Scientist: The target is a bacterial PPC domain-containing protein: MDIGQIPSPIWYRVTLEAGEDLFQALRGFFQKENLKEAYVLSCIGSLERVVLAYPKTKQIPPEIERVSLEGLFEINGISGNIKKGAGEIKVHLHGSVSEAGREVSGGAINEGTKVFKIAEMVIIGIRK

The starting antibody Fv, numbered sequentially along each chain, is: VH: QVQLQQSGADLVRPGASVKLSCTASGFPITFKIMHWVKQRPEQGLEWIGRIIPVVGFTKYAPKFQDKATLTADTSSNTAYLQLSSLTSEDTAVYYCGRDGQNASWGQGTTLTVSS VL: DIVMTQSQKLMSTSVGDRVSITCKASQIVYGFVAWYQQKPGQSPKPLIYLANERHTGVPDRFTGSGSGTDFTLTINNVQSDDLADYFCLQDDVLPYTFGAGTKLELK

This is the structural model for those sequences.
């Protein structure tokens, strides 16, 4: 078990509007705020597109498949982290959504996930 | 099996209006995004617009904003494309589809606008 | 509007060849590129979504690649059944836009 304390985090409320791409917006936020790492603690709202990734095979490393779901989805929750590695900003998110209050889909949330009306997040960040 | 069945070919006069239909089977359209596409041999494929039936929200490509009207009837599981003030430029095959990159397209409806 | 340019309008090939069809976006589309196959008298058939994911039932010889603005559909071991028109689509930014198409024919 590896234990680390997060010293003096900055607390953010980040609101995304209709049509915004979740990953593009989070990268822009991360860079504008000059962060070295961030953690998405909560996300609620609605999406019009959800891109999910999952392993297609059991081999190591597994072949990854992505799916793009379009429709009106409610965000049940999204969380994850944002870190800089190998000269690029890496956004790693997991969560679930529901359609018609019943059909639940989830897993690794991927690039191209887009907001329907609003998405509101609580994020903590650590500056460089 | 997911299927989209479109209305049959139509021959209409310039200046008239027409309403094309797209009926889904194998899934309810209510919470989906339904798309319409125009195809002409010389001009290729053009996205017309989309509708989210449960809320009636529509978006259109700018060139179709004053030409096309998208509606849906969730009780009959049918999406509609209405085209107004028809001209020869509206002669085309019209497709409906589910989701932007989705596999399900209808068979197409041939519209001929002729004097 | 994002312009999707397929610079190759017509490509001639032979059965067994490897063919690459290109599509260039006028701005970054973040991998939201699909590829469609269309045969005469038929509706477009989806092949590739998210730039590189094959739709169910699409043979392994069809491969999508690319990122940013440059995208490619590669057909390995071309078969006579692959002779068709091929279109790219971007669905990242409204309005969604298609390439003009590339016709693949036998030499």

Colleague: Every structure and effect here is computed, from comparisons of predicted interfaces rather than measurements.

Scientist: Should VH Arg50→Ala with VL Glu53→Tyr count as a gain in binding?

Colleague: No, a large loss is predicted. In the template, our best design so far, VH Arg50 forms a salt bridge with target Glu48, and VL Glu53 with target Arg66. Removing both charges may explain why no reliable complex emerges.

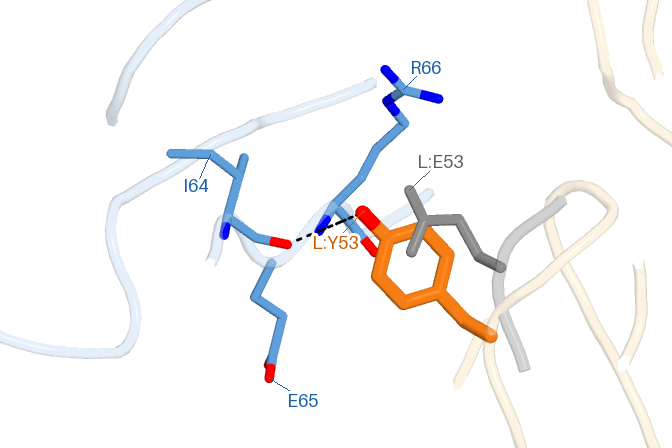
VL Glu53→Tyr by target Ile64, Glu65 and Arg66, with the old side chain gray, the new orange and the target blue. Throughout, dashed lines are the polar contacts of just the one model drawn; the text goes by what most predictions agree on, which may be fewer bonds.

Scientist: Sort VH Lys32→His with VL Glu53→Gln: stronger, weaker or unchanged?

Colleague: Much weaker in the prediction, with no dependable placement. VH Lys32 pairs with target Glu99. Histidine is mostly neutral and glutamine uncharged, so polarity alone may not replace these salt bridges.

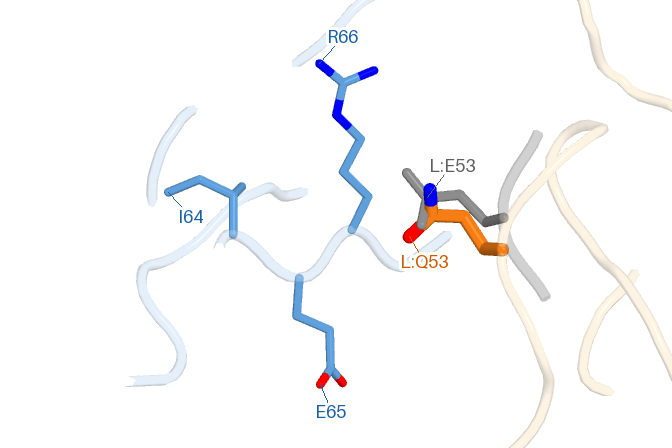
VL Glu53→Gln by target Ile64, Glu65 and Arg66.

Scientist: What do VH Phe31→Leu, His35→Phe and Gly100→Phe, with VL Tyr49→Phe, do to affinity?

Colleague: They lower predicted affinity sharply, leaving the arrangement uncertain. VH Phe31 lies against target Leu72, Glu99 and Ala100. VH His35 and the Gly100 backbone hydrogen-bond to target Glu70, and VL Tyr49 to target Arg66's backbone. Phenylalanine side chains cannot make such bonds, though no single edit can be blamed.

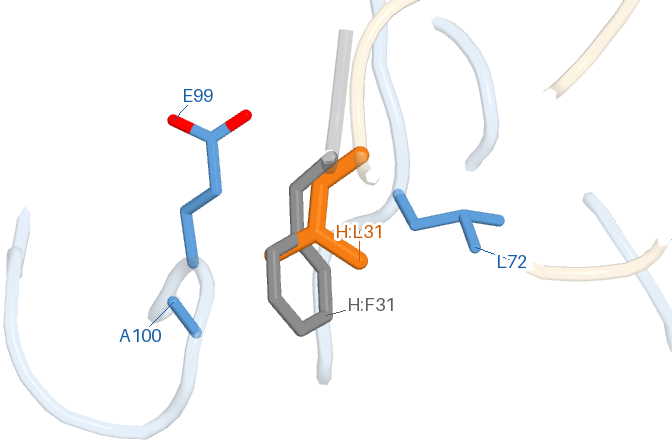
VH Phe31→Leu by target Leu72, Glu99 and Ala100.

Scientist: Do VH Lys32→Leu and Ile33→Asn, with VL Tyr30→Asn and Asp91→Tyr, outperform the template?

Colleague: No, they are predicted to underperform badly, without a trustworthy structure. They remove the charges pairing VH Lys32 with target Glu99 and VL Asp91 with target Arg49. Asparagine may also cover less surface than VH Ile33 does at target Glu70 and Gly71, or VL Tyr30 at target Gln24.

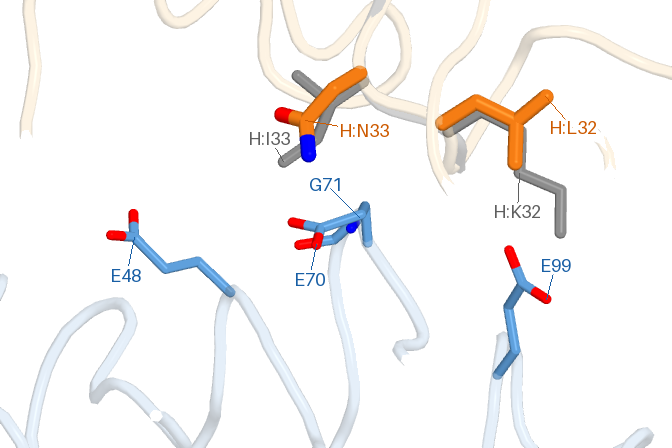
VH Ile33→Asn and Lys32→Leu by target Glu48, Glu70, Gly71 and Glu99.

Scientist: Would you estimate that VH Arg50→His with VL Tyr49→Trp strengthens, weakens or preserves binding?

Colleague: Weakens it greatly, by this estimate, and the docking is unresolved. Histidine probably cannot sustain the salt bridge to target Glu48, while tryptophan lacks tyrosine's hydroxyl for bonding to target Arg66's backbone.

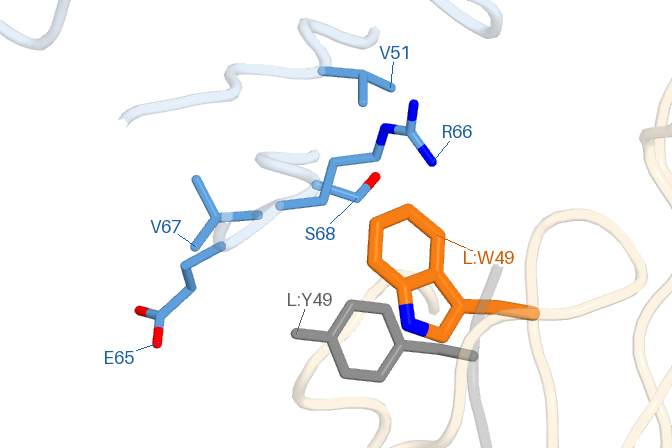
VL Tyr49→Trp by target Val51 and Glu65 through Ser68.

Scientist: Is VH Phe31→Ile with Gly100→Thr a gain-of-binding variant?

Colleague: No, it loses predicted binding and has no convincing placement. Isoleucine removes the flat ring against target Leu72, and threonine might constrain the CDR-H3 backbone that bonds to target Glu70.

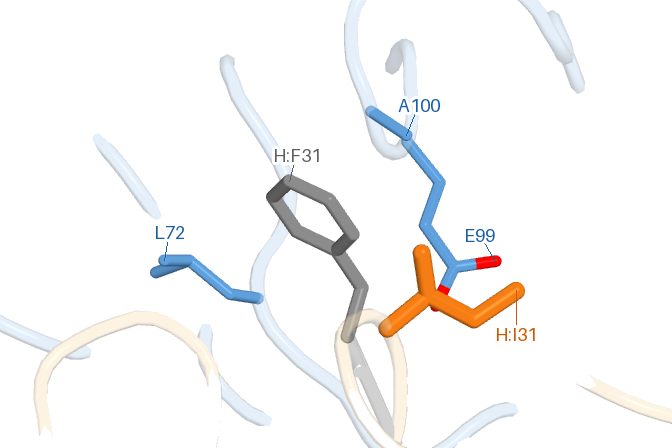
VH Phe31→Ile by target Leu72, Glu99 and Ala100.

Scientist: Stronger, weaker or unchanged: VH Ile52→Glu with VL Tyr49→Leu, Leu50→Ile and Asn52→Ser?

Colleague: Far weaker, as modelled, with no settled complex. VH Ile52 rests on target Phe116, an unlikely partner for a charge. VL Tyr49, Leu50 and Asn52 all meet target Arg66, so reshaping them together plausibly disrupts that patch.

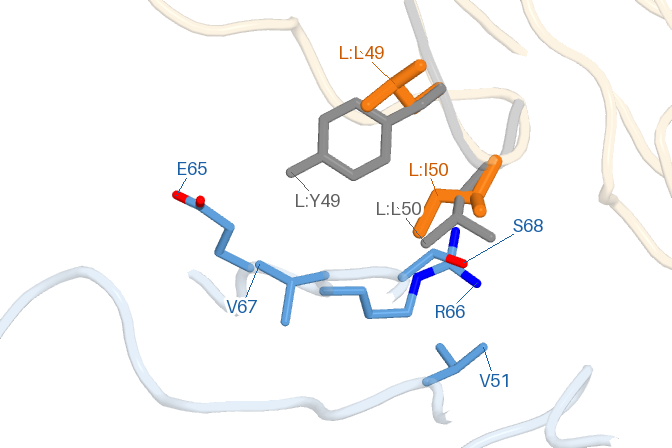
VL Leu50→Ile and Tyr49→Leu, laid onto the template's pose, by target Val51 and Glu65 through Ser68.

Scientist: How do VH Phe31→Tyr and VL Phe32→Gln affect affinity?

Colleague: They raise predicted affinity greatly, making this the template. VH Tyr31 keeps the old packing and backbone bond to target Leu72. VL Gln32 trades packing on target Arg49, Val51 and Glu111 for a hydrogen bond to Arg49, which may suit that charged spot better. VH Gln101 gains contact with target Val67, while VH His35 loses its bond to target Glu70. Neither edit is tested alone.

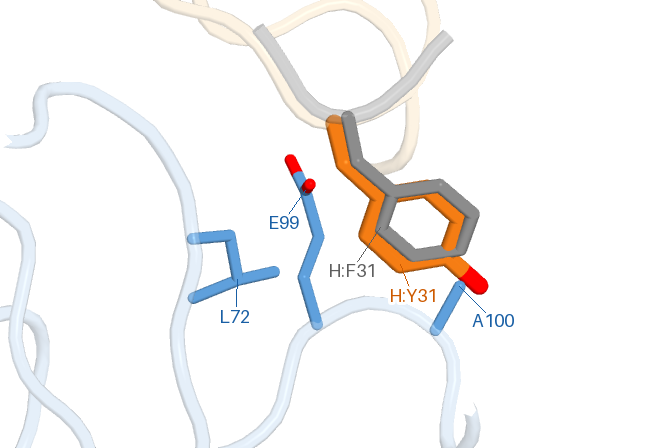
VH Phe31→Tyr by target Leu72, Glu99 and Ala100.

Scientist: Do VH Tyr31→Asn and Gly100→Leu, with VL Tyr49→Asp and Leu50→Tyr, beat that template?

Colleague: No, predicted binding falls far short, and the geometry is uncertain. Rings disappear beside target Leu72 and Val67, while added bulk may crowd the target strand around Ser68.

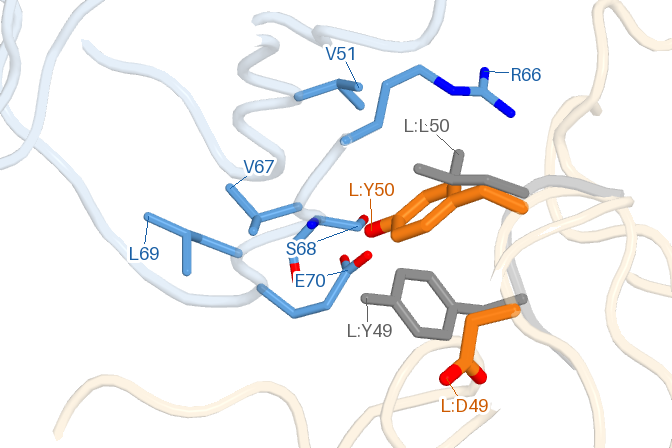
VL Leu50→Tyr and Tyr49→Asp, laid onto the template's pose, by target Val51 and Arg66 through Glu70.

Scientist: What is your estimate for VH Phe57→Asp and Gln101→Ala, with VL Asp92→Asn and Tyr96→His?

Colleague: They roughly preserve predicted binding, so the template stays. VH Asp57 still meets target Phe116, and VH Ala101 keeps the backbone bond to target Ser68. VL Asn92 swaps a salt bridge with target Lys114 for a hydrogen bond and removes a like charge near target Asp21. VL His96 loses tyrosine's bond to target Arg49. These effects may be small or may cancel.

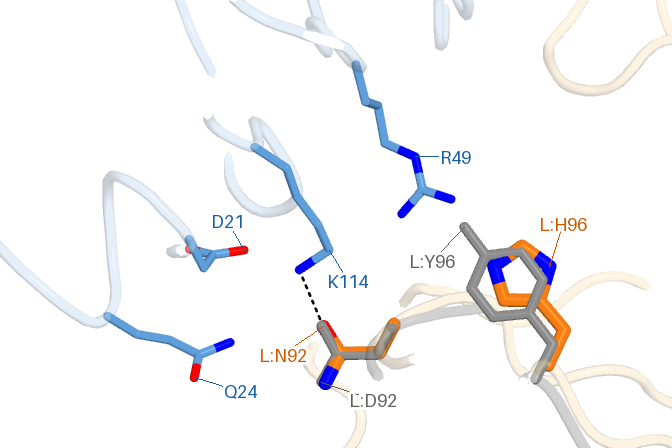
VL Asp92→Asn and Tyr96→His by target Asp21, Gln24, Arg49 and Lys114.

Scientist: Do VH Asp99→Leu and Gln101→Ala, with VL Gly31→Thr and Asp92→Asn, gain binding?

Colleague: Yes, a gain is predicted, and all four enter the template. VH Leu99 sacrifices a salt bridge to target Arg49 but removes a negative charge beside target Glu70, which regains its bond to VH His35. VL Thr31 adds a hydrogen bond to target Arg66, although VL Gln32 loses its contacts. The other two edits also appear in the previous, neutral candidate, which hints at VH Leu99 or VL Thr31 without isolating either.

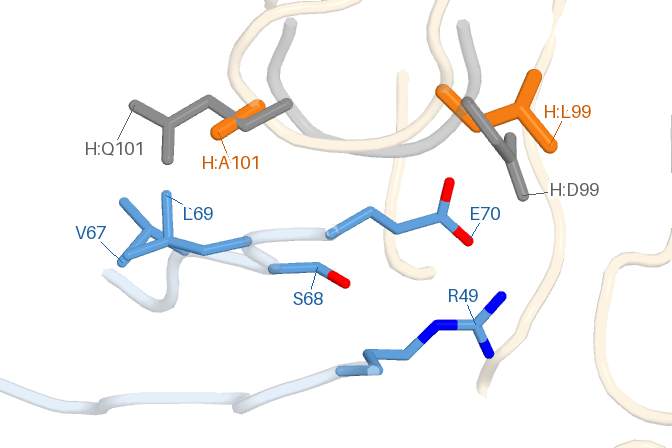
VH Gln101→Ala and Asp99→Leu by target Arg49 and Val67 through Glu70.

Scientist: Where does VL Leu50→Phe with Asn52→Ser fall: stronger, weaker or unchanged?

Colleague: Much weaker, by prediction. VL Phe50 still meets target Val51 and Arg66 but loses Val67 and Ser68. Hydrogen bonds to Arg66 disappear from VL positions 31, 50, 52 and 53, suggesting that this network depends on a close fit.

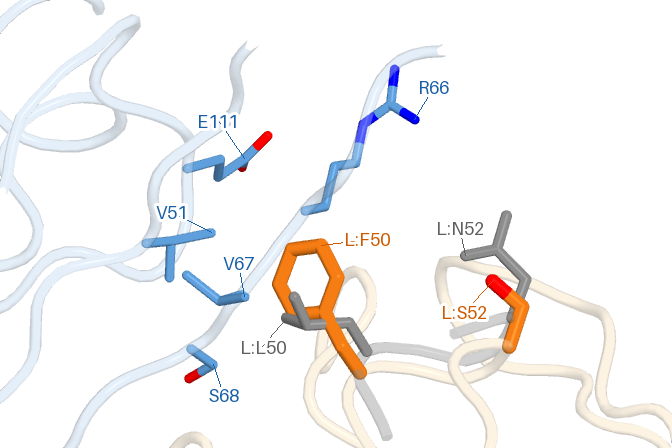
VL Leu50→Phe and Asn52→Ser by target Val51, Arg66, Val67, Ser68 and Glu111.

Scientist: What do VH Asn102→His and VL Leu94→Tyr do to affinity?

Colleague: Nothing meaningful; predicted affinity holds steady. VH position 102 only grazes target Leu69 either way. New hydrogen bonds join VL Tyr94 to target Glu48 and VL Tyr96 to target Lys114, so contacts alone don't explain the tie.

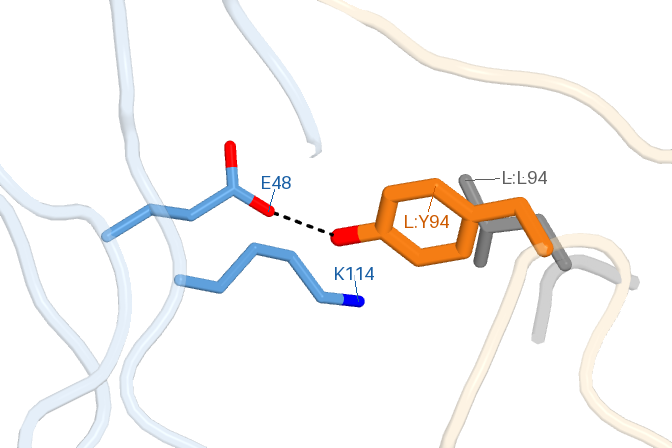
VL Leu94→Tyr by target Glu48 and Lys114.

Scientist: Does VL Leu94→Tyr with Tyr96→His outperform the template?

Colleague: No, predicted performance is on par. These CDR-L3 edits gain the bond to target Glu48 and lose the one to target Arg49. Perhaps neither matters much.

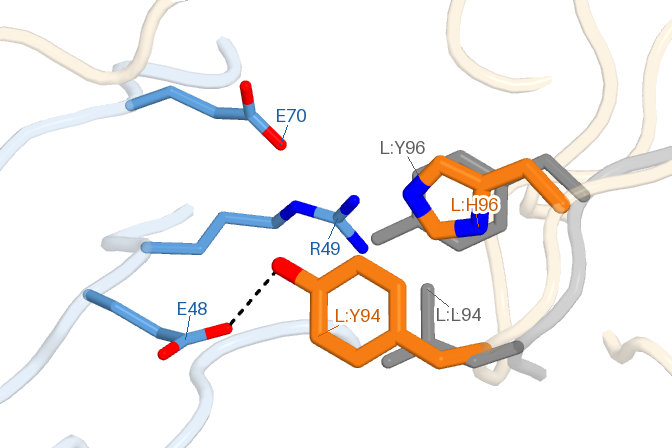
VL Tyr96→His and Leu94→Tyr by target Glu48, Arg49 and Glu70.

Scientist: Do VH Tyr31→Trp, Ile33→Val, Phe57→Gly and Ala101→Leu strengthen, weaken or preserve binding?

Colleague: Preserve it, by this estimate. VH Trp31 keeps the aromatic packing. VH Val33 loses target Glu48 and VH Gly57 loses target Phe116, while VH Leu101 reaches target Leu69 and VL Tyr30 picks up target Arg27. Gains may offset losses.

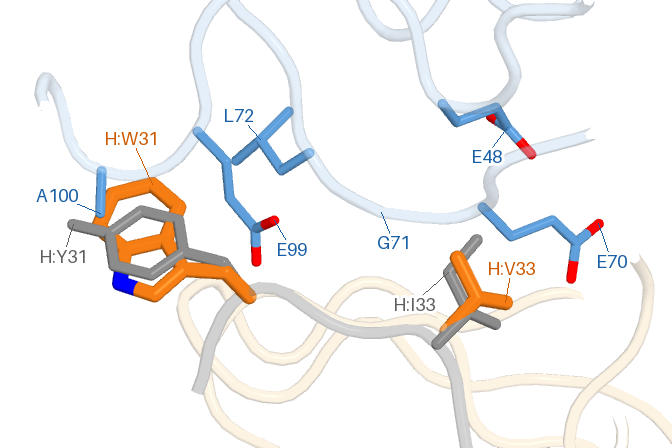
VH Tyr31→Trp and Ile33→Val by target Glu48, Glu70 through Leu72, Glu99 and Ala100.

Scientist: Is VL Val93→Glu with Leu94→Tyr a gain?

Colleague: No, it is predicted to be neutral. Like valine, VL Glu93 only brushes target Lys114, forming no salt bridge. VL Tyr94 again bonds to target Glu48 without evident benefit.

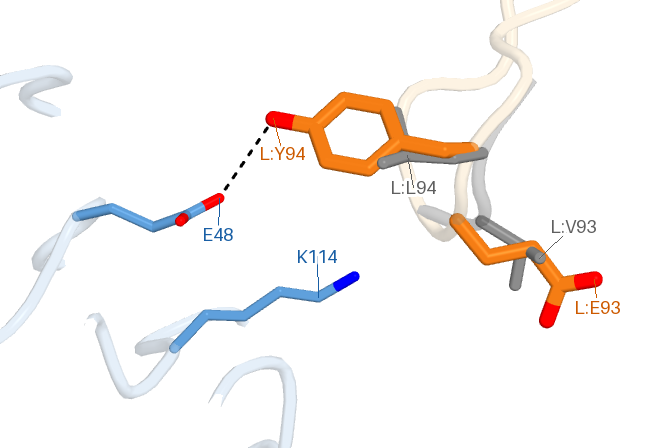
VL Val93→Glu and Leu94→Tyr by target Glu48 and Lys114.

Scientist: Stronger, weaker or unchanged: VH Lys32→Phe and Leu99→Phe, with VL Glu53→Arg and Asp91→Leu?

Colleague: Far weaker in the prediction, with no credible complex. VH Phe32 cannot form the salt bridge to target Glu99, and VL Arg53 would probably repel target Arg66. The others add bulk near target Glu70 and remove an acid near target Arg49.

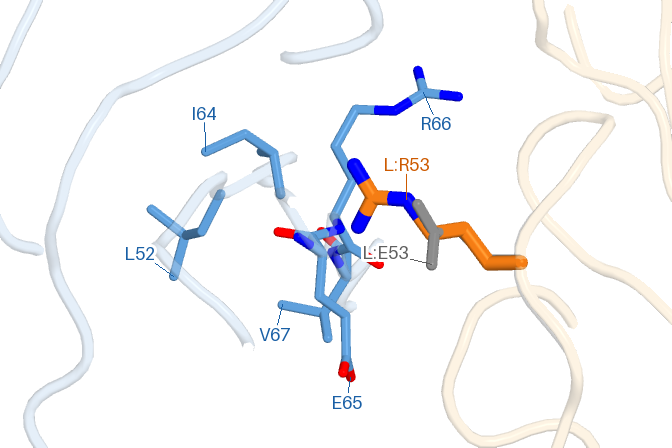
VL Glu53→Arg, laid onto the template's pose, by target Leu52 and Ile64 through Val67.

Scientist: Which design comes out best?

Colleague: The current template, carrying VH Phe31→Tyr, Asp99→Leu and Gln101→Ala, with VL Gly31→Thr, Phe32→Gln and Asp92→Asn. Its interface is confidently modelled, and its predicted binding far exceeds the starting design's.

Its sequence is: VH: QVQLQQSGADLVRPGASVKLSCTASGFPITYKIMHWVKQRPEQGLEWIGRIIPVVGFTKYAPKFQDKATLTADTSSNTAYLQLSSLTSEDTAVYYCGRLGANASWGQGTTLTVSS VL: DIVMTQSQKLMSTSVGDRVSITCKASQIVYTQVAWYQQKPGQSPKPLIYLANERHTGVPDRFTGSGSGTDFTLTINNVQSDDLADYFCLQDNVLPYTFGAGTKLELK

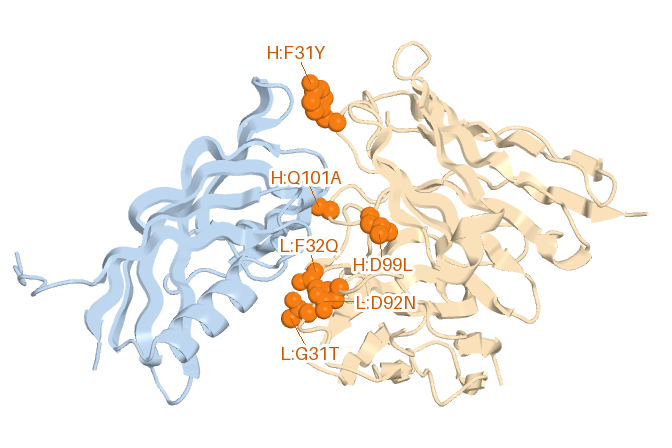
The final complex, with the target pale blue, the binder pale orange and side chains that differ from the start as orange spheres.

Scientist: What does this target want from a binder?

Colleague: The predictions favor surrounding target Arg66 with polar VL Thr31, Tyr49 and Asn52 and acidic Glu53, while VL Leu50 fits against target Val51, Val67 and Ser68. They favor positive charges at VH 32 and 50, facing target Glu99 and Glu48, and an aromatic at VH 31 against target Leu72. Near target Glu70, they favor VH His35, an uncharged VH 99 and glycine at VH 100. Target Arg49 bonds to VL Asp91, and target Phe116 meets hydrophobic VH Ile52.

VH 57 and 101 and VL 93, 94 and 96 look tolerant, and extra hydrogen bonds there need not help. The predictions argue against removing the salt bridges to target Glu48, Arg66 and Glu99, dropping the ring at VH 31, or enlarging VL Leu50. Because every candidate combines edits, each preference remains an inference.